# Side-chain substitutions in a minibinder against a Spirosoma protein

The target was an immunity protein 40 domain-containing protein from Spirosoma.

Target sequence: MRTLAAKLGHLRKKIEEERGEFTLFTFVLPEDTIAWDLLVAAKWIDDDRTVALRYLVEEVQKVVTKEELLAISGILLLDSNELYSPGAIGSETGWEENNIEFYGRHVPKVYVFKAPIEDFQIAASR

Starting binder sequence: PTAREALDEIVAAAGITDPAEADRLWEEFLRFRDRIRAAGRYPGSSDVDLVYRFGLKIFVRANQ

This is the structural model for those sequences.
């Protein structure tokens, strides 16, 4: 999983250079599942969600193996206008957090590449 | 938009022009949604949100 997370971290950087900054880019394992969700938010995603999803799927398919793609159950497009961002946290390769509350649910594991500081602090303190 | 309108938009963006295939994908989406709801997953998600989650499967198939 760390190898897949590292690939996604490099992909985030590439996409930001091509399309614009993310306000959220995280790779999340939901409770009671073995498949992961890529949670993202960006102004350019909000402009046209369908085109953004198509582009994101194409980019992910270019960098992951067939087996790694099976580990991804969804690419979730969150509304960047609903996210507060005085600054951002995360790392290029994705810092790992375990057993936290994240966007309304318990998550056993998440890799954080970029997230709003306030939303993460609120999730972690619950 | 409605969930069906969102699905039709994704189907068109994937290059799928056959109305019968769009109808089949809608029925597949409904089964997907029912499984998600029964499992209690993503309890705050609207049907439109679930359509975009299902869109991953549609675009992956289109690229194969």
């Amino acid at each position: 999983m760390r190898t897949l997370a590292a690939k996604l971290g490099h992909l985030r950087k590439k996409i930001e250079e091509e399309r614009g900054e993310f306000t959220l880019f995280t790779f999340v394992l939901p409770e009671d599942t073995i498949a992961w969700d890529l949670l993202v938010a960006a102004k350019w995603i909000d402009d046209d969600r369908t085109v953004a999803l198509r582009y994101l799927v194409e980019e992910v398919q270019k960098v992951v193996t067939k087996e790694e793609l099976l580990a991804i159950s969804g690419i979730l497009l969150l509304d960047s206008n609903e996210l507060y961002s005085p600054g951002a946290i995360g790392s290029e390769t994705g810092w790992e957090e375990n057993n936290i509350e994240f966007y309304g649910r318990h998550v056993p594991k998440v890799y954080v590449f970029k997230a709003p500081i306030e939303d993460f602090q609120i999730a972690a303190s619950r | 938009p409605t969930a069906r309108e969102a699905l039709d938009e994704i189907v068109a963006a994937a290059g799928i022009t056959d109305p019968a295939e769009a109808d089949r994908l809608w029925e597949e989406f409904l089964r997907f949604r029912d499984r998600i709801r029964a499992a209690g997953r993503y309890p705050g998600s609207s049907d439109v949100d679930l359509v975009y989650r299902f869109g991953l499967k549609i675009f992956v198939r289109a690229n194969q």

All structures and outcomes below were computed, and none has been checked by experiment.

## 1. F59E/V60E

With F59E/V60E in place, the binder was predicted to bind far more loosely. In its third helix, F59 had rested against the target's L53, R54 and V57, and V60 against the target's Q61 and L69. The variant could not be placed reliably, plausibly because carboxylates are costly to bury on a largely nonpolar surface. The starting design remained the running best.

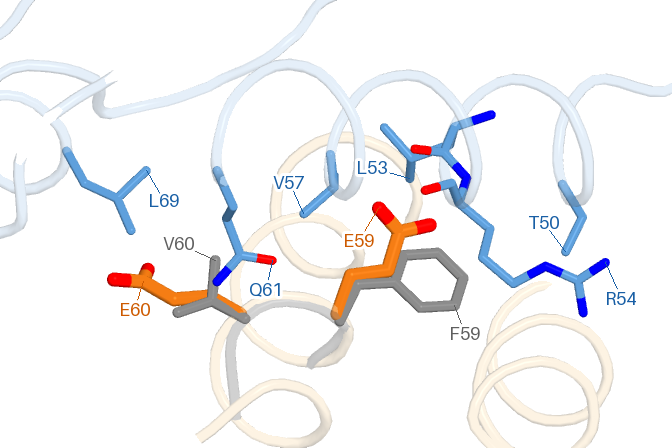
F59E/V60E laid onto the earlier pose near target L53, V57 and L69, with old side chains gray, new ones orange and target residues blue. Here and below, any dashes link polar atoms that lie close in one sampled model; only those that persist from model to model count as bonds in the text.

## 2. R41Q

The computed outcome of R41Q was essentially no change, and it was not kept. The binder's loop arginine had only grazed target D32 and T33, whereas glutamine lay against target R105. New contacts elsewhere, including a salt bridge from binder D49 to target R49, brought no clear advantage.

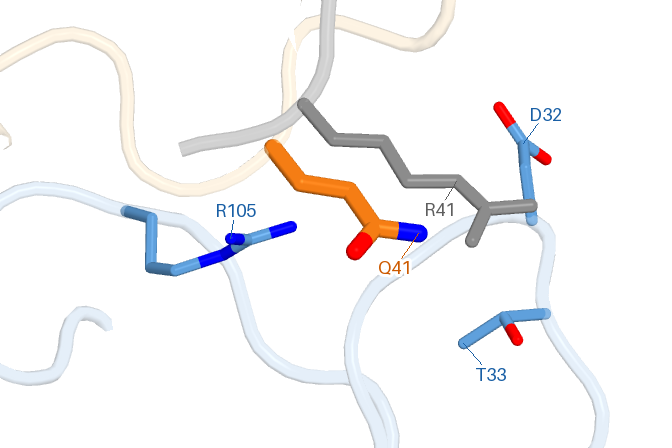
R41Q with target D32, T33 and R105.

## 3. R53K

R53K was predicted to be favorable and became the running best. In the third helix, lysine preserved arginine's salt bridge to target D37 and its contact with L76, added a hydrogen bond to S73, and avoided the nearby positive charge of R105. The binder's R41 and Y42 also gained contacts, so the benefit may have come partly from the loop settling.

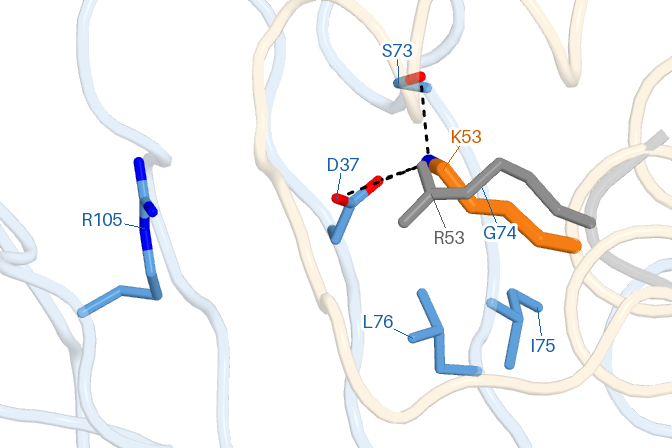
R53K with target D37, S73, L76 and R105.

## 4. F32D/R41K

F32D/R41K gave a predicted gain in affinity and was carried forward. Binder position 32, in the second helix, had no lasting contact with the target before or after. K41 still touched target P30 but gave up arginine's contact with T33 and its hydrogen bonds to the backbone of E31 and D32. Although binder K53 now reached target G74, the contacts did not explain the gain, and neither substitution could be credited alone.

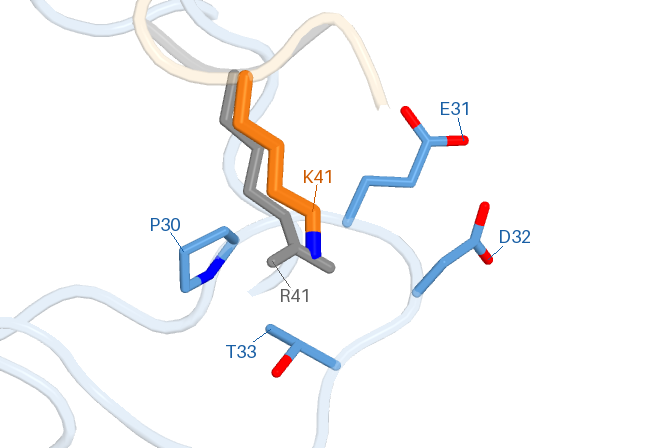
R41K with target P30, E31, D32 and T33.

## 5. A13W

Predicted binding fell sharply with A13W, which was discarded. The alanine, in the binder's first helix, had formed a backbone hydrogen bond with target R54. Tryptophan lay against target T50, V51 and R54 without that bond, suggesting that its bulk prevented the helix from approaching properly.

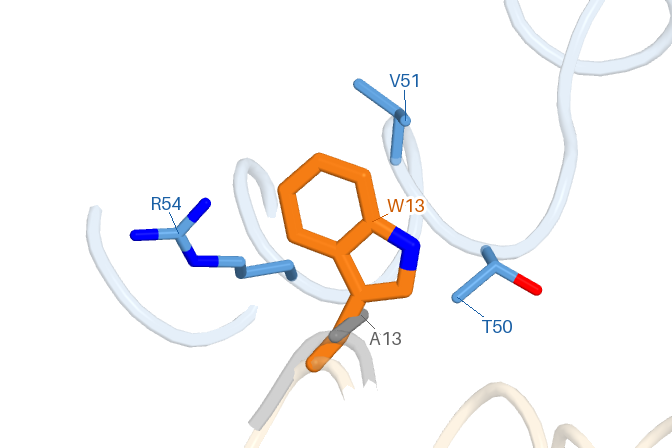
A13W with target T50, V51 and R54.

## 6. Y42R

With Y42R, the binder was expected to bind more loosely, and the running best stood. The loop tyrosine had lain against target D37 and L76 and hydrogen-bonded to D37. Arginine formed a salt bridge with D37 but came near the like charge of target R105, while binder K53 lost its bonds to D37 and S73. The new ion pair apparently displaced an existing one.

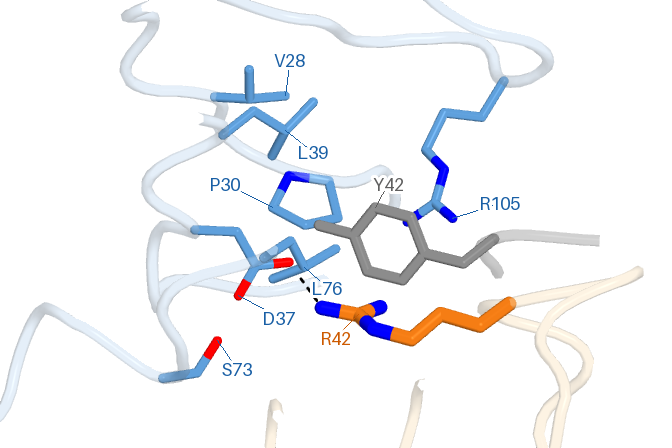
Y42R with target D37, S73, L76 and R105.

## 7. K53E

The modelled outcome of K53E was a large loss, and lysine was retained. Glutamate still touched target G74 and L76, but the hydrogen bond to S73 disappeared and the salt bridge to D37 became a meeting of like charges. This pointed to charge complementarity as the main requirement here.

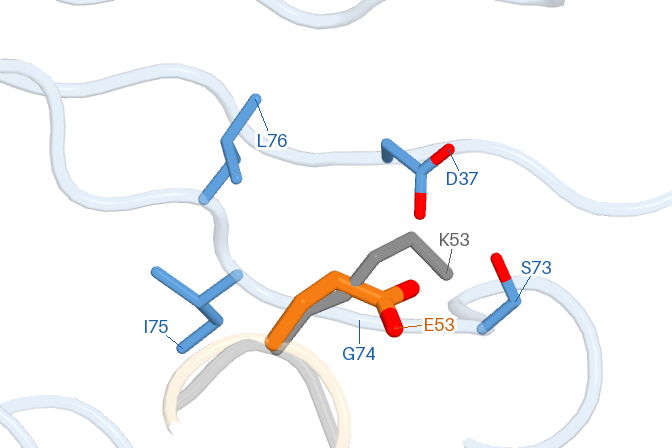
K53E with target D37, S73, G74 and L76.

## 8. K53R

K53R had no appreciable predicted effect and was not adopted. Arginine maintained the bonds to target D37 and S73 and additionally touched I75. Lysine's advantage in variant 3 thus did not reappear alongside F32D/R41K, suggesting that either cation could serve when it made both bonds.

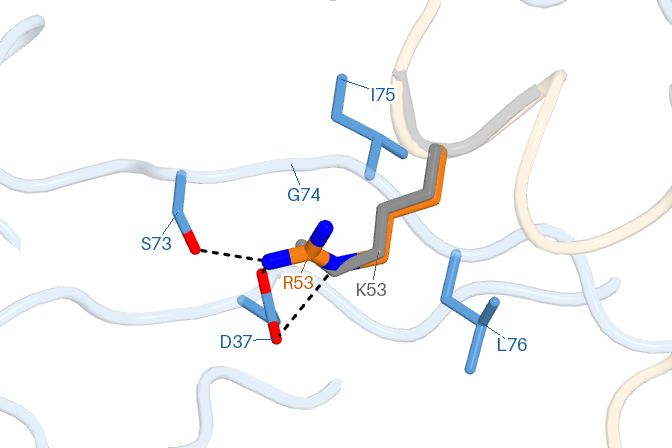
K53R with target D37, S73, I75 and L76.

## 9. F59L/N63P

F59L/N63P brought a predicted loss in affinity and was set aside. Leucine touched the same target residues as phenylalanine, L53, R54 and V57, while proline lost asparagine's hydrogen bond to target Q61. A smaller nonpolar surface, the missing bond or proline's disturbance of the helix end could each have contributed.

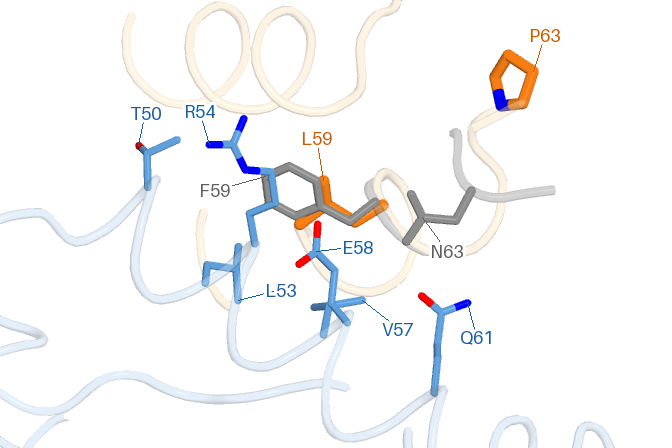
F59L/N63P with target L53, R54, V57 and Q61.

## 10. I10Q/G55L

Computed binding dropped steeply with I10Q/G55L, leaving the running best unchanged. I10, in the binder's first helix, had only brushed target T50 and L53, and G55, in the third, had brushed L53. No dependable arrangement of the complex emerged. Glutamine may have weakened nonpolar packing, or leucine may have crowded the space left by glycine; the two were not tested separately.

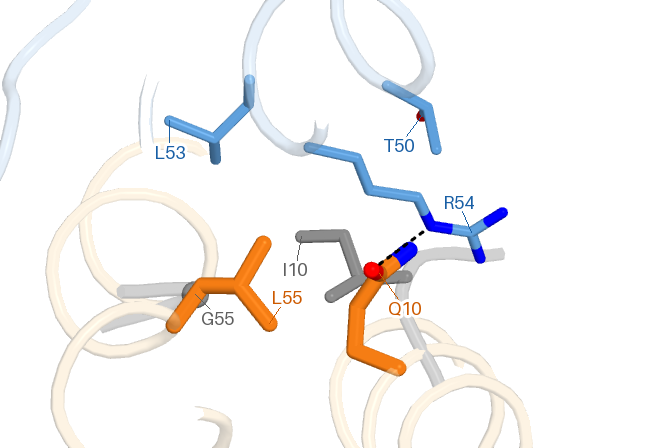
I10Q/G55L with target T50, L53 and R54.

## 11. N63S

With N63S, the binder was predicted to bind much as before, so asparagine stayed. Serine preserved the hydrogen bond from the end of the third helix to target Q61. Either small polar side chain seemed adequate there.

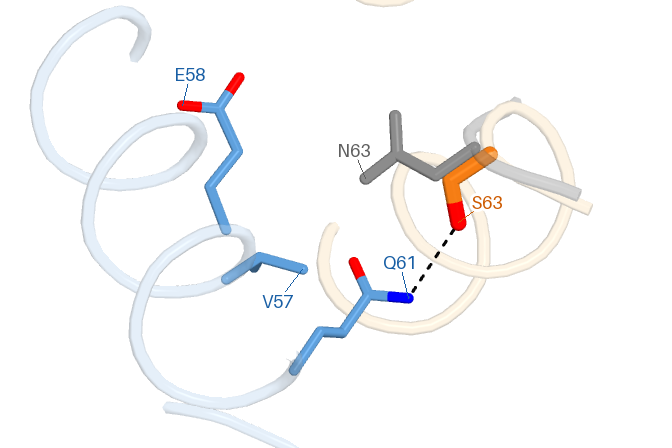
N63S with target V57, E58 and Q61.

## 12. F59W

The predicted outcome of F59W was a large loss, and it was rejected. Tryptophan still lay on target L53, R54 and V57, but binder A13 lost its hydrogen bond to R54, as did binder N63 to Q61. The larger ring probably wedged the neighboring parts of the interface apart.

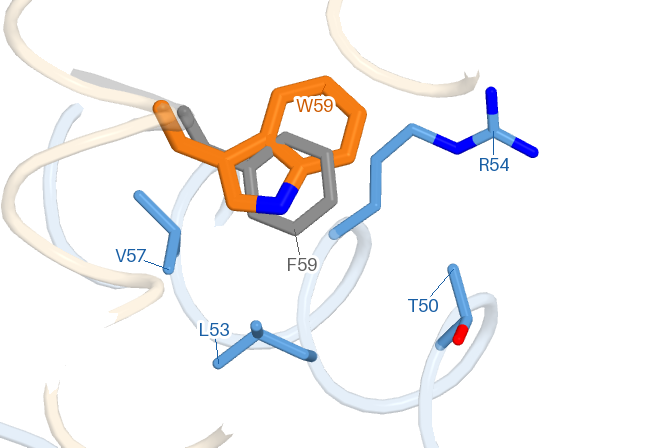
F59W with target L53, R54 and V57.

## 13. L56F

L56F was close to neutral in the prediction and was not carried forward. Leucine, in the third helix, had contacted target V57, I72 and G74, and phenylalanine extended this to S73 and I75. The site evidently had room for a ring, but the extra coverage earned little.

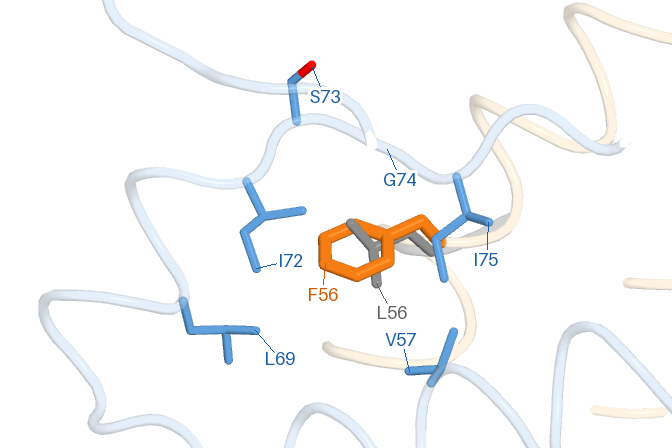
L56F with target V57, I72, S73, G74 and I75.

## 14. L56Y/F59A

L56Y/F59A lowered the expected affinity and was dropped. Tyrosine covered the same surface as F56 and hydrogen-bonded to the backbone of target L69. Alanine touched only target V57, abandoning L53 and R54, and binder K53 lost its bond to target S73. Since a ring at position 56 had been tolerated, F59A was the likelier cause, although it was not isolated.

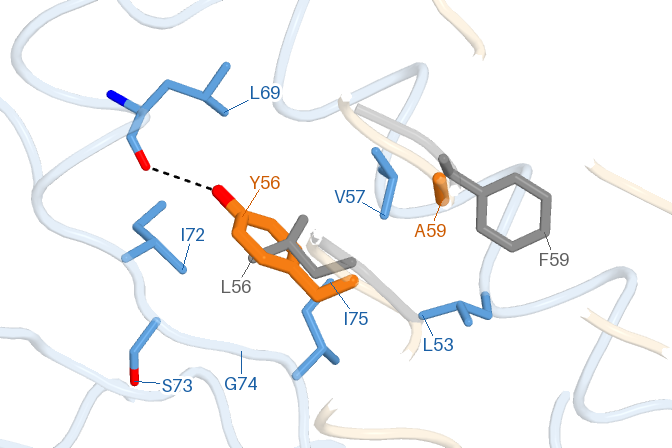
L56Y/F59A with target L53, V57, L69 and I72.

## 15. E9Q/L56F

Predicted binding stayed about level with E9Q/L56F, and the running best was retained. In the first helix, glutamine kept the hydrogen bond to target T50 and removed a like-charge approach to target D48, though it no longer nestled against T50. F56 behaved as it had alone, implying that the charge at binder position 9 mattered little.

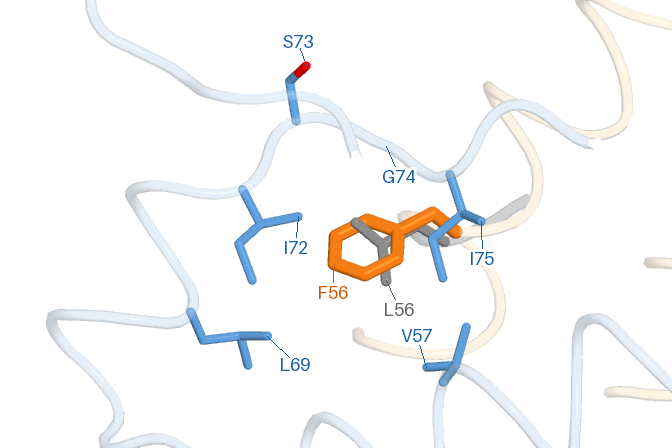
L56F with target V57, I72, S73, G74 and I75.

## 16. Y52D

With Y52D, the binder was predicted to bind more weakly, so tyrosine was kept. This third-helix residue had spanned target R49, T50, L53 and L77 and hydrogen-bonded to T50. Aspartate offered only a salt bridge to R49, and binder D49 lost its own bridge to that arginine. Broad packing had apparently been sacrificed merely to relocate an ion pair.

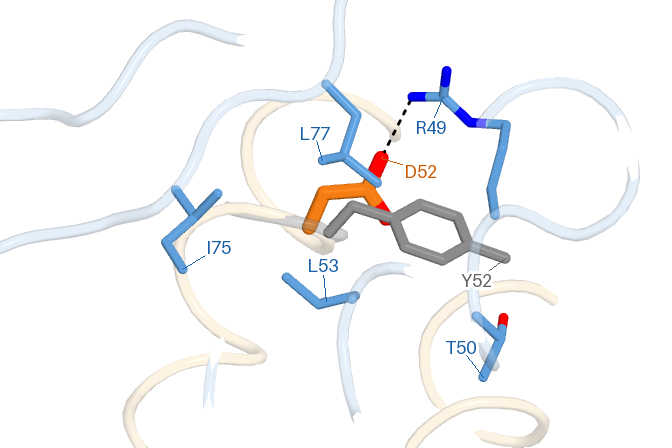
Y52D with target R49, T50, L53 and L77.

## 17. K41Y

The computed outcome of K41Y was no real change, and it was not adopted. Lysine had touched only target P30, whereas tyrosine also reached R105 and E31, hydrogen-bonding to the E31 backbone. As with R41Q, new contacts from this loop position brought no evident benefit.

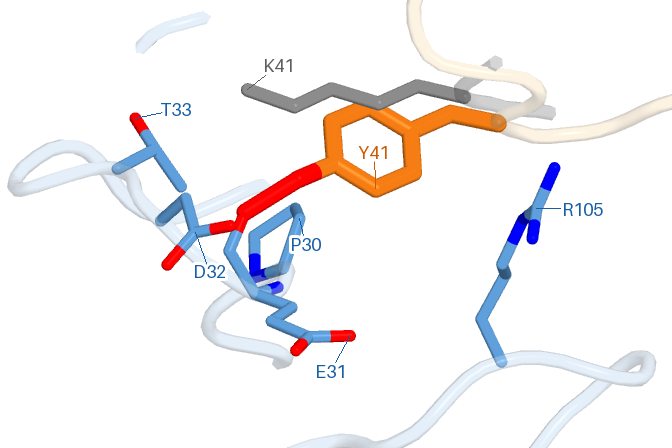
K41Y with target P30, E31 and R105.

## What the target favored

The best design overall was variant 4, which carried F32D/R41K/R53K. It had a confidently modelled interface and was predicted to bind better than the starting design.

Final binder sequence: PTAREALDEIVAAAGITDPAEADRLWEEFLRDRDRIRAAGKYPGSSDVDLVYKFGLKIFVRANQ

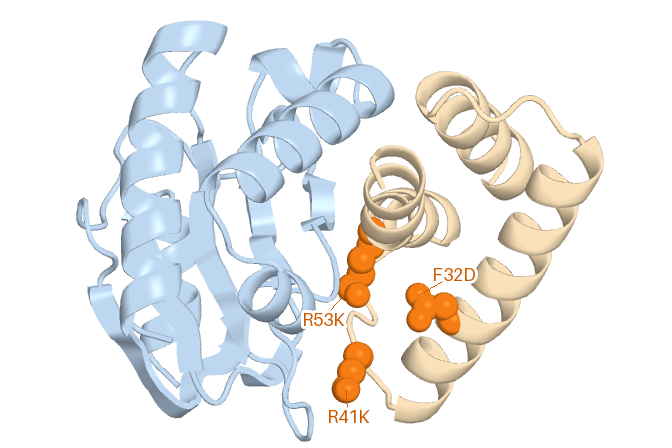
The final complex, with the target pale blue, the binder pale orange and the side chains that differ from the start as orange spheres.

The predictions favored an interface carried mainly by the binder's third helix. Position 53 needed a cation facing target D37 and S73, supported by the binder's loop tyrosine, Y42. Binder Y52 suited the surface around target T50 and L53. Phenylalanine appeared best sized for position 59, over target L53, R54 and V57: tryptophan fared much worse, and smaller residues occurred only in weaker double variants. Leucine or phenylalanine served at binder position 56, and a small polar residue at 63. Binder positions 9 and 41 tolerated the alternatives tried.

The predictions disfavored bulk at binder position 13, an acid at 53, acids at 59 and 60 together, and the I10Q/G55L pair. They also argued against trading either interface tyrosine for a charge aimed at a target residue that already had a salt-bridge partner.